# Design review: a minibinder against ferredoxin:thioredoxin reductase

The target was bacterial ferredoxin:thioredoxin reductase.

Target sequence: MAASDNPGLRRRPREQALAQVTRMAEAYVARGPYVFYPDEVRVRNILKGLAKNKEKHGLAYCPCQSEEEVLACGRRWVCPCTPHGEDIARQGYCDCALFASEEFVREYREKKR

Starting binder sequence: SVAERFREVLAAYQALQALFERGELTSSSISAASRERYLDAIDELRADPGVSDEQREILSDFEDLLVFIRFLQ

Every verdict on binding came from assessing a predicted interface, so structures and outcomes alike were computed, not measured.

## Helix 3 and the target's loops

Trial 1 changed the binder's F to L at position 71, which was predicted to be damaging. In the starting design, this helix 3 phenylalanine rested against the target's Y28, P80 and H84. With leucine, the binder could not be placed reliably. A flat ring may suit these ring-bearing neighbours better than a branched aliphatic group, and the starting design was kept.

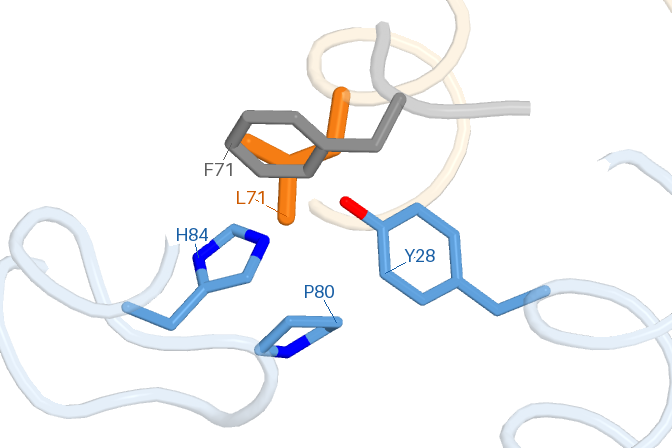
F to L at binder position 71, with the old side chain in gray, the new one in orange and the target's Y28, P80 and H84 in blue. Here and below, any dashes link polar atoms that lie close in one sampled model; the description keeps to bonds found in a majority of the models.

Trial 2, F to H at position 71, was predicted to be strongly advantageous. Histidine retained the packing against the target's Y28, P80 and H84 and added a hydrogen bond to the backbone of P80. The likely benefit was a ring that could both fill the site and donate a hydrogen bond. This became the best design so far.

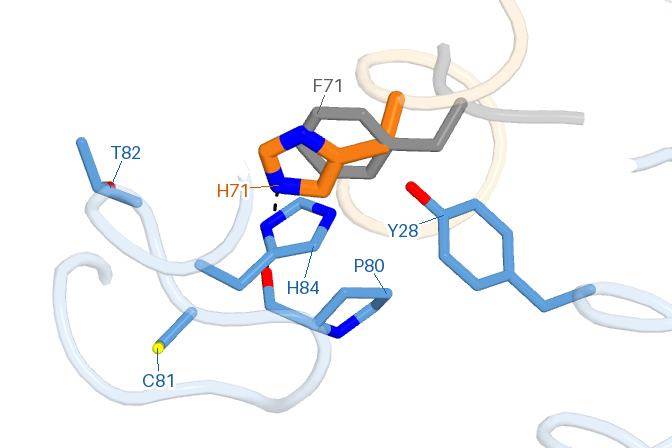
F to H at binder position 71, with the target's Y28, P80, C81, T82 and H84.

In trial 3, S to N at position 60 was predicted to be advantageous, and it was carried forward with H71. Both side chains lay against the target's loop residues G58 and L59, while the binder's V67 lost its contact with the target's R75. The longer amide may have fitted the loop better, but the contacts did not explain the gain.

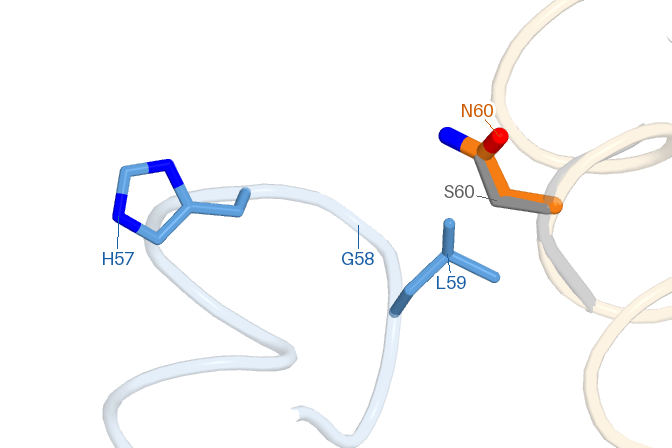
S to N at binder position 60, beside the target's H57, G58 and L59.

Trial 4 combined R to K at position 56 with H to F at position 71, and the pair was predicted to be severely damaging. Neither residue at position 56 made lasting contact with the target. F71 packed against the same neighbours as histidine but could not hydrogen bond to the target's P80. Elsewhere, the binder's G23 gained a backbone hydrogen bond to target R31, its F68 reached target P80, and its L72 left R31. Given trial 2, losing histidine was the probable cause.

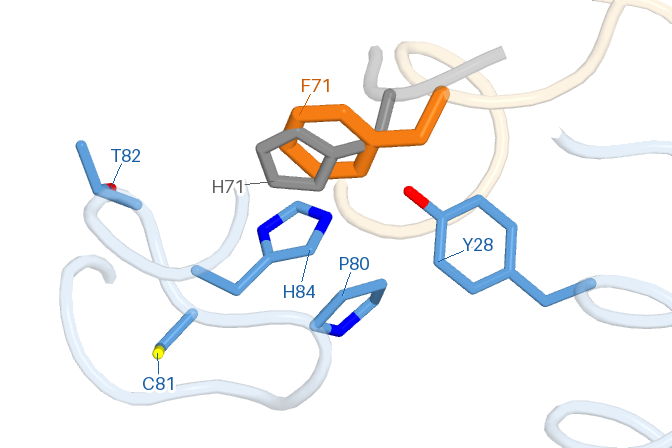
H to F at binder position 71, with the target's Y28, P80, C81, T82 and H84.

## Helices 2 and 3, from the target's R75 to its helical face

Trial 5 changed L to Y at position 39 in helix 2 and was predicted to be damaging. Both residues packed against the target's R75, so the contacts offered no clear reason. Tyrosine's hydroxyl or extra length may have been awkward there. The trial 3 design remained the best design so far.

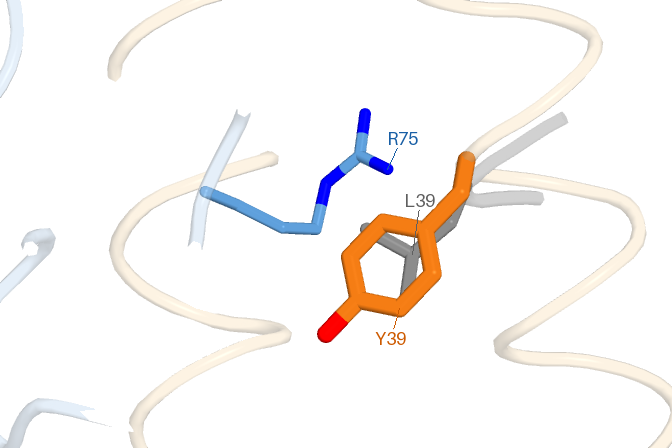
L to Y at binder position 39, next to the target's R75.

F to Y at position 68, in trial 6, was predicted to be tolerated, with no real gain, and was not adopted. Either ring lay on the helical patch formed by the target's M24, A27 and Y28. The patch apparently had room for a hydroxyl but gave it no new partner.

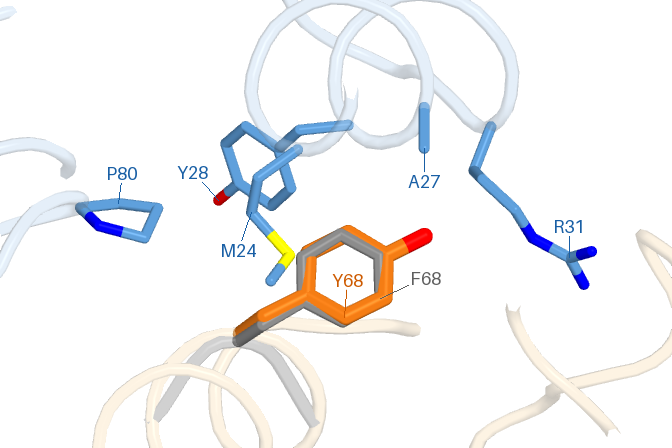
F to Y at binder position 68, with the target's M24, A27, Y28, R31 and P80.

Trial 7, E to I at position 57, was predicted to be neutral. The glutamate had packed against the target's R12 and formed a salt bridge with it, whereas isoleucine leaned on the target's R10 and R11. Either the new packing compensated or the salt bridge was worth little. The binder kept E57.

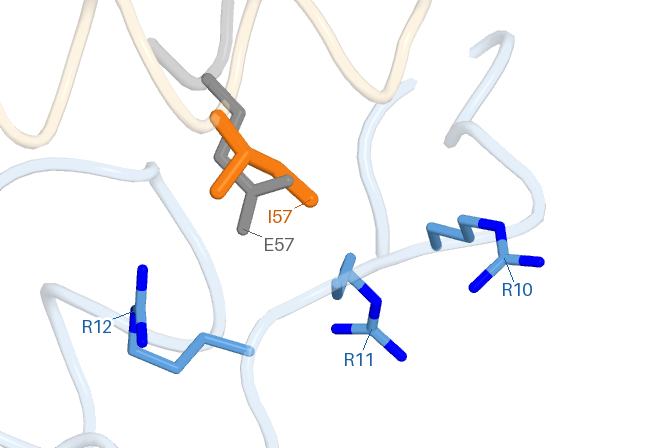
E to I at binder position 57, near the target's R10, R11 and R12.

Trial 8 paired E to K at position 57 with H to Y at position 71, a combination predicted to be damaging. K57 gave up the salt bridge to the target's R12 and only grazed its Q16 and Q20. Y71 still sat against the target's Y28, P80 and H84 but lacked the backbone hydrogen bond, and the binder's V67 regained contact with target R75. The missing hydrogen bond fitted the earlier results at position 71, although a lysine near the target's arginines could also have contributed.

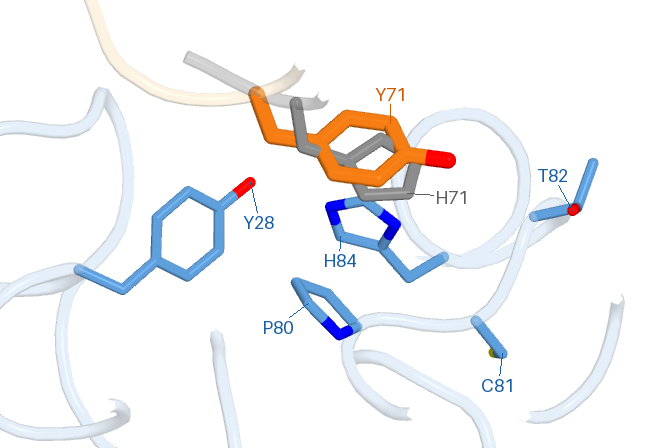
H to Y at binder position 71, with the target's Y28, P80, C81, T82 and H84.

In trial 9, L to Y at position 65 and V to I at position 67 were together predicted to be highly damaging. L65 had only brushed the target's M24, and tyrosine made fuller contact with it. I67 touched the target's R75 as well as valine's partner, V78, and the binder's G23 gained a backbone hydrogen bond to target R31. These added contacts did not explain the loss. The larger side chains may have strained the fit, but neither was tested alone.

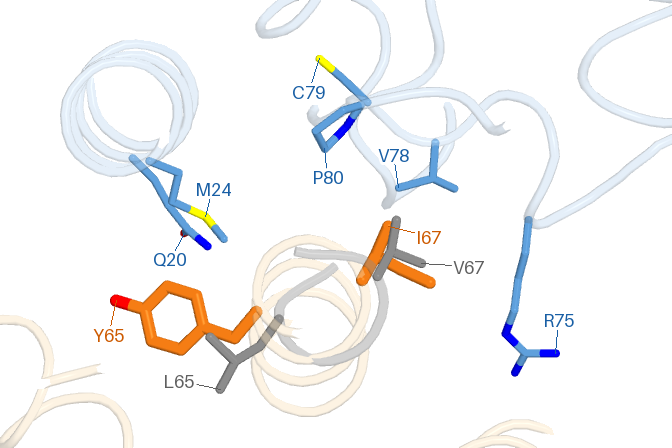
V to I at binder position 67 and L to Y at position 65, with the target's Q20, M24, R75, V78, C79 and P80.

## Helix 1 and its adjoining loop

Trial 10 changed F to Y at position 20 and L to N at position 25, and the result was predicted to be tolerated without improvement. The binder's F20 had covered the target's R23, M24 and A27. Y20 instead packed against M24, A27 and R31, hydrogen bonded to the target backbone at M24 and Y28, and bonded to R31 through its own backbone. N25 made no stable contact, losing the backbone hydrogen bond from L25 to target R31.

The binder also shifted: its E21 formed a salt bridge with target R23, its E24 backbone bonded to target R31, its D64 met target M24, and its F68 left target A27. Gains and losses seemed to cancel, and neither change was kept.

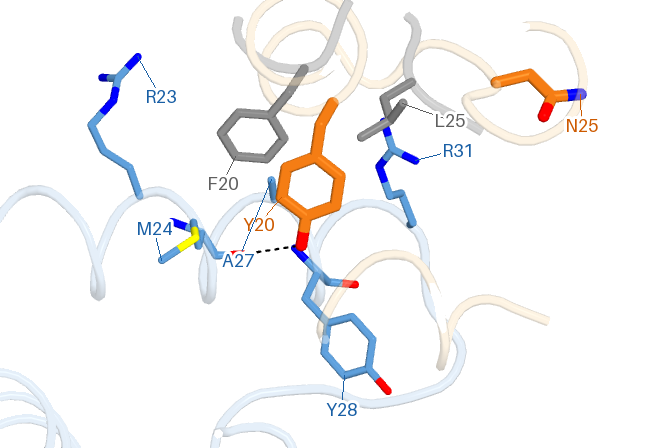
F to Y at binder position 20 and L to N at position 25, with the target's R23, M24, A27, Y28 and R31.

## The target-facing side of helix 3

Trial 11, E to P at position 63, was predicted to be severely damaging. The glutamate had lain against the target's L59 and formed a salt bridge with its R75, while the variant had no dependable placement. Proline removes the charge and lacks the backbone NH that a helix needs, so it may have both broken the ion pair and distorted helix 3.

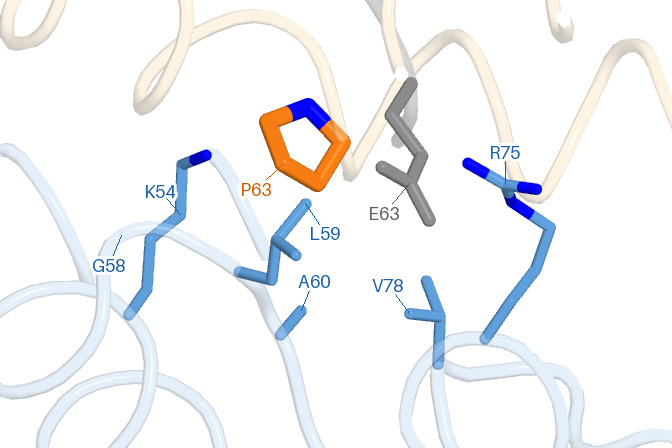
E to P at binder position 63, with the variant laid onto the earlier design's pose beside the target's K54, G58, L59, A60, R75 and V78.

Trial 12 brought together N to Q at position 60 and F to L at position 68, and was predicted to be very damaging. N60 had rested on the target's G58 and L59, and F68 on its M24, A27 and Y28. The new complex was too uncertain for contacts to be read, and this trial could not separate the effect of a longer amide from that of a lost ring.

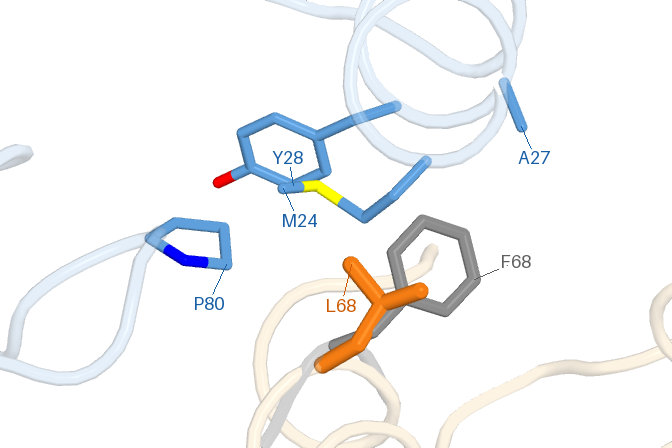
F to L at binder position 68, with the target's M24, A27, Y28 and P80.

E to Y at position 63 and F to G at position 68, combined in trial 13, were predicted to be heavily damaging. No trustworthy arrangement of the complex emerged. The changes removed both the charge that paired with the target's R75 and the side chain covering its M24, A27 and Y28, and glycine also tends to destabilize helices. Any of these could have mattered.

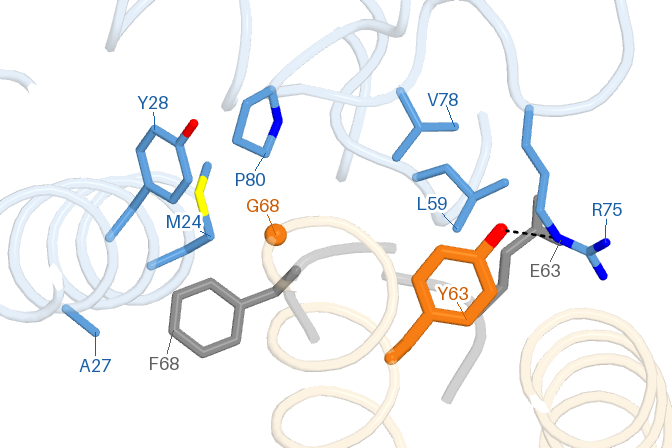
E to Y at binder position 63 and F to G at position 68, with the target's M24, A27, Y28, L59, R75, V78 and P80.

Trial 14 changed E to A at position 57, which was predicted to be neutral. Alanine lost the packing and salt bridge with the target's R12 and found no lasting replacement. Together with trial 7, this suggested that the salt bridge contributed little. The best design so far was still that of trial 3.

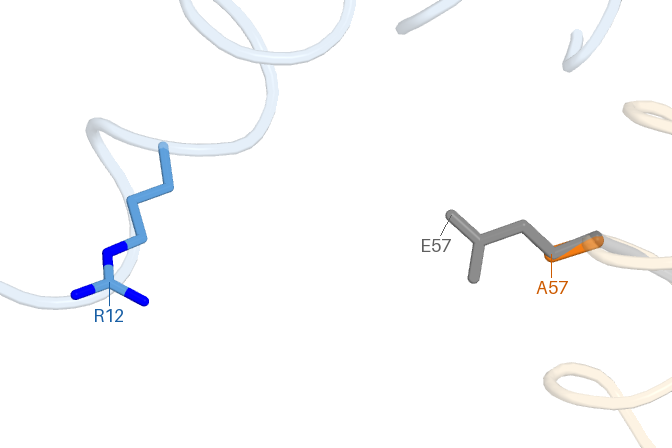
E to A at binder position 57, with the target's R12.

## Helix 2 beside the target's R75

In trial 15, L to F at position 39 with R to K at position 46 was predicted to be advantageous. F39 packed against the target's R75, as leucine had. The binder's R46 had held a positive charge close to that same arginine, whereas K46 only skimmed the target's L59. The binder's V67 also regained contact with R75.

Reduced repulsion was a plausible benefit, as was a phenyl ring against the arginine, though tyrosine's result in trial 5 showed that a ring was not enough in itself. Neither change was isolated, and both were carried forward into the new best design so far.

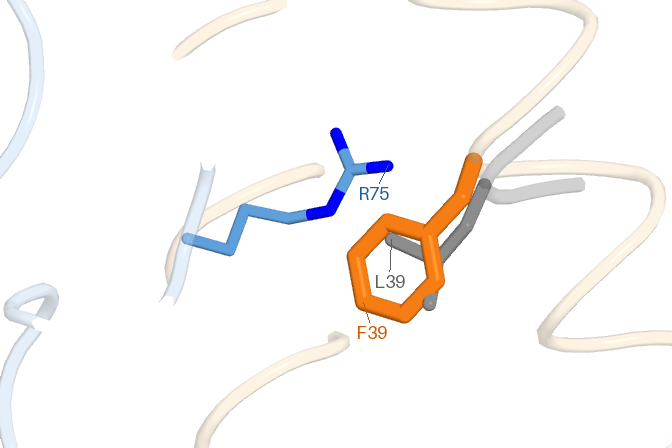
L to F at binder position 39, next to the target's R75.

## The target's helical face from R23 to R31

Trial 16, L to Y at position 25, was predicted to be damaging. This loop position kept its backbone hydrogen bond to the target's R31, and tyrosine added packing there. The binder's G23 also gained a backbone bond to R31, but its D61 lost a hydrogen bond to target Q20. Closer contact at the loop may have come at the expense of helix 3, and L25 stayed.

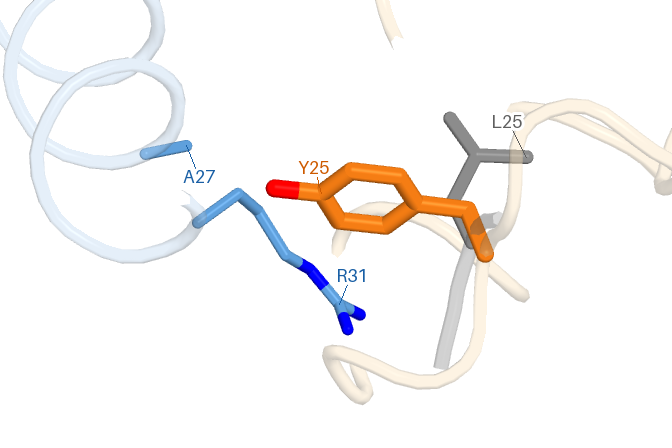
L to Y at binder position 25, with the target's A27 and R31.

Trial 17 combined E to D at position 21 with F to L at position 68, and was predicted to be tolerated, with no net benefit. D21 formed a salt bridge with the target's R23, which E21 had scarcely reached. L68 held on to the target's M24 and Y28 but not A27. The binder also gained salt bridges from E57 and D61 to target R12 and a backbone bond from G23 to target R31, while its F20, D61 and L72 lost contact with target M24, Q20 and R31, respectively.

Neither change was kept. Leucine could evidently serve at position 68 in this setting, which cast suspicion on Q60 in trial 12, although the surrounding sequences differed.

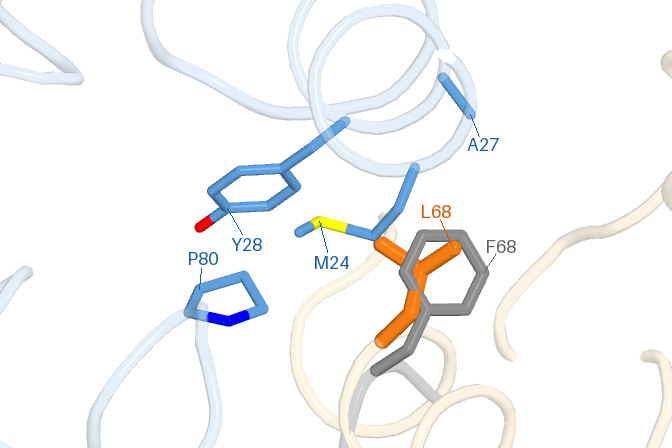
F to L at binder position 68, with the target's M24, A27, Y28 and P80.

On its own in trial 18, E to D at position 21 was predicted to be neutral and was not adopted. A glancing contact with the target's R23 again became a salt bridge, perhaps one that barely repaid the cost of taking the charges out of water. This made it less likely that D21 had masked a large penalty from L68 in trial 17.

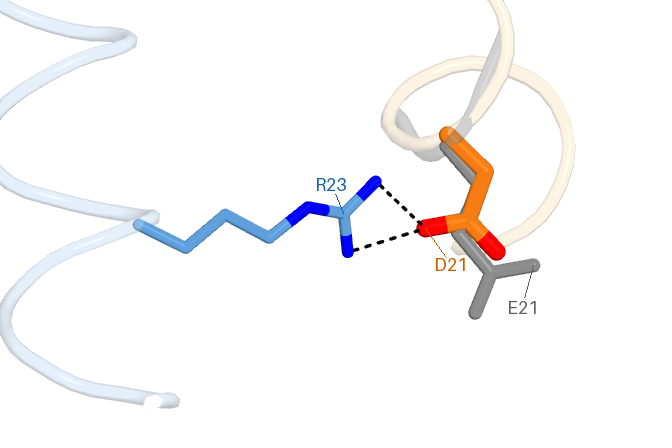
E to D at binder position 21, with the target's R23.

## The interface as a whole

The best design overall came from trial 15. It carried L to F at position 39, R to K at position 46, S to N at position 60 and F to H at position 71. Together these were predicted to be strongly advantageous over the start, and the interface was modelled with confidence.

Final binder sequence: SVAERFREVLAAYQALQALFERGELTSSSISAASRERYFDAIDELKADPGVSDEQREILNDFEDLLVFIRHLQ

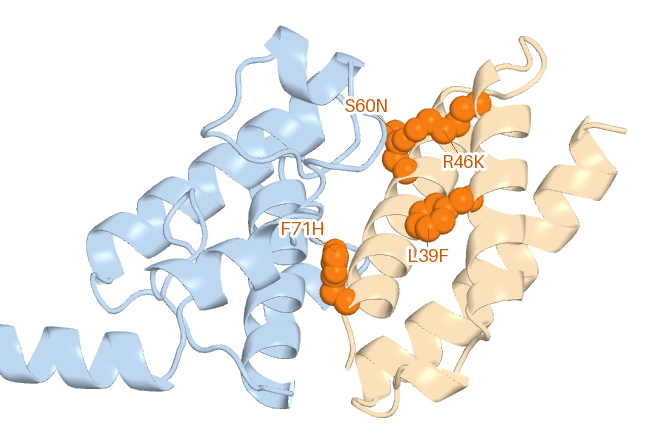
The whole final complex, with the target in pale blue, the binder in pale orange and the side chains that differ from the start as orange spheres.

The predictions favored an interface carried mainly by helix 3. The clearest preference was histidine at position 71, a ring that packed among the target's Y28, P80 and H84 while hydrogen bonding to the P80 backbone. Asparagine was preferred to serine at position 60. The patch around target M24 was covered by large hydrophobic side chains at binder positions 20 and 68, with tyrosine or, in one setting, leucine accepted at 68.

Acidic binder residues met the target's positive charges: D61 and D64 paired with K54, and D43 and E63 with R75, though only E63 among these was varied. Around R75, the predictions favored the binder's F39 and K46 as a pair. Positions 21 and 57 were more permissive, since a salt bridge could be gained or lost there with little predicted effect.

The predictions argued against replacing H71, placing proline at 63, stripping out E63 and F68 together, or pairing Q60 with L68. They also disfavored tyrosine at 25 or 39 and enlarging 65 and 67 together, where added bulk kept or extended local contacts yet gave a poorer modelled interface.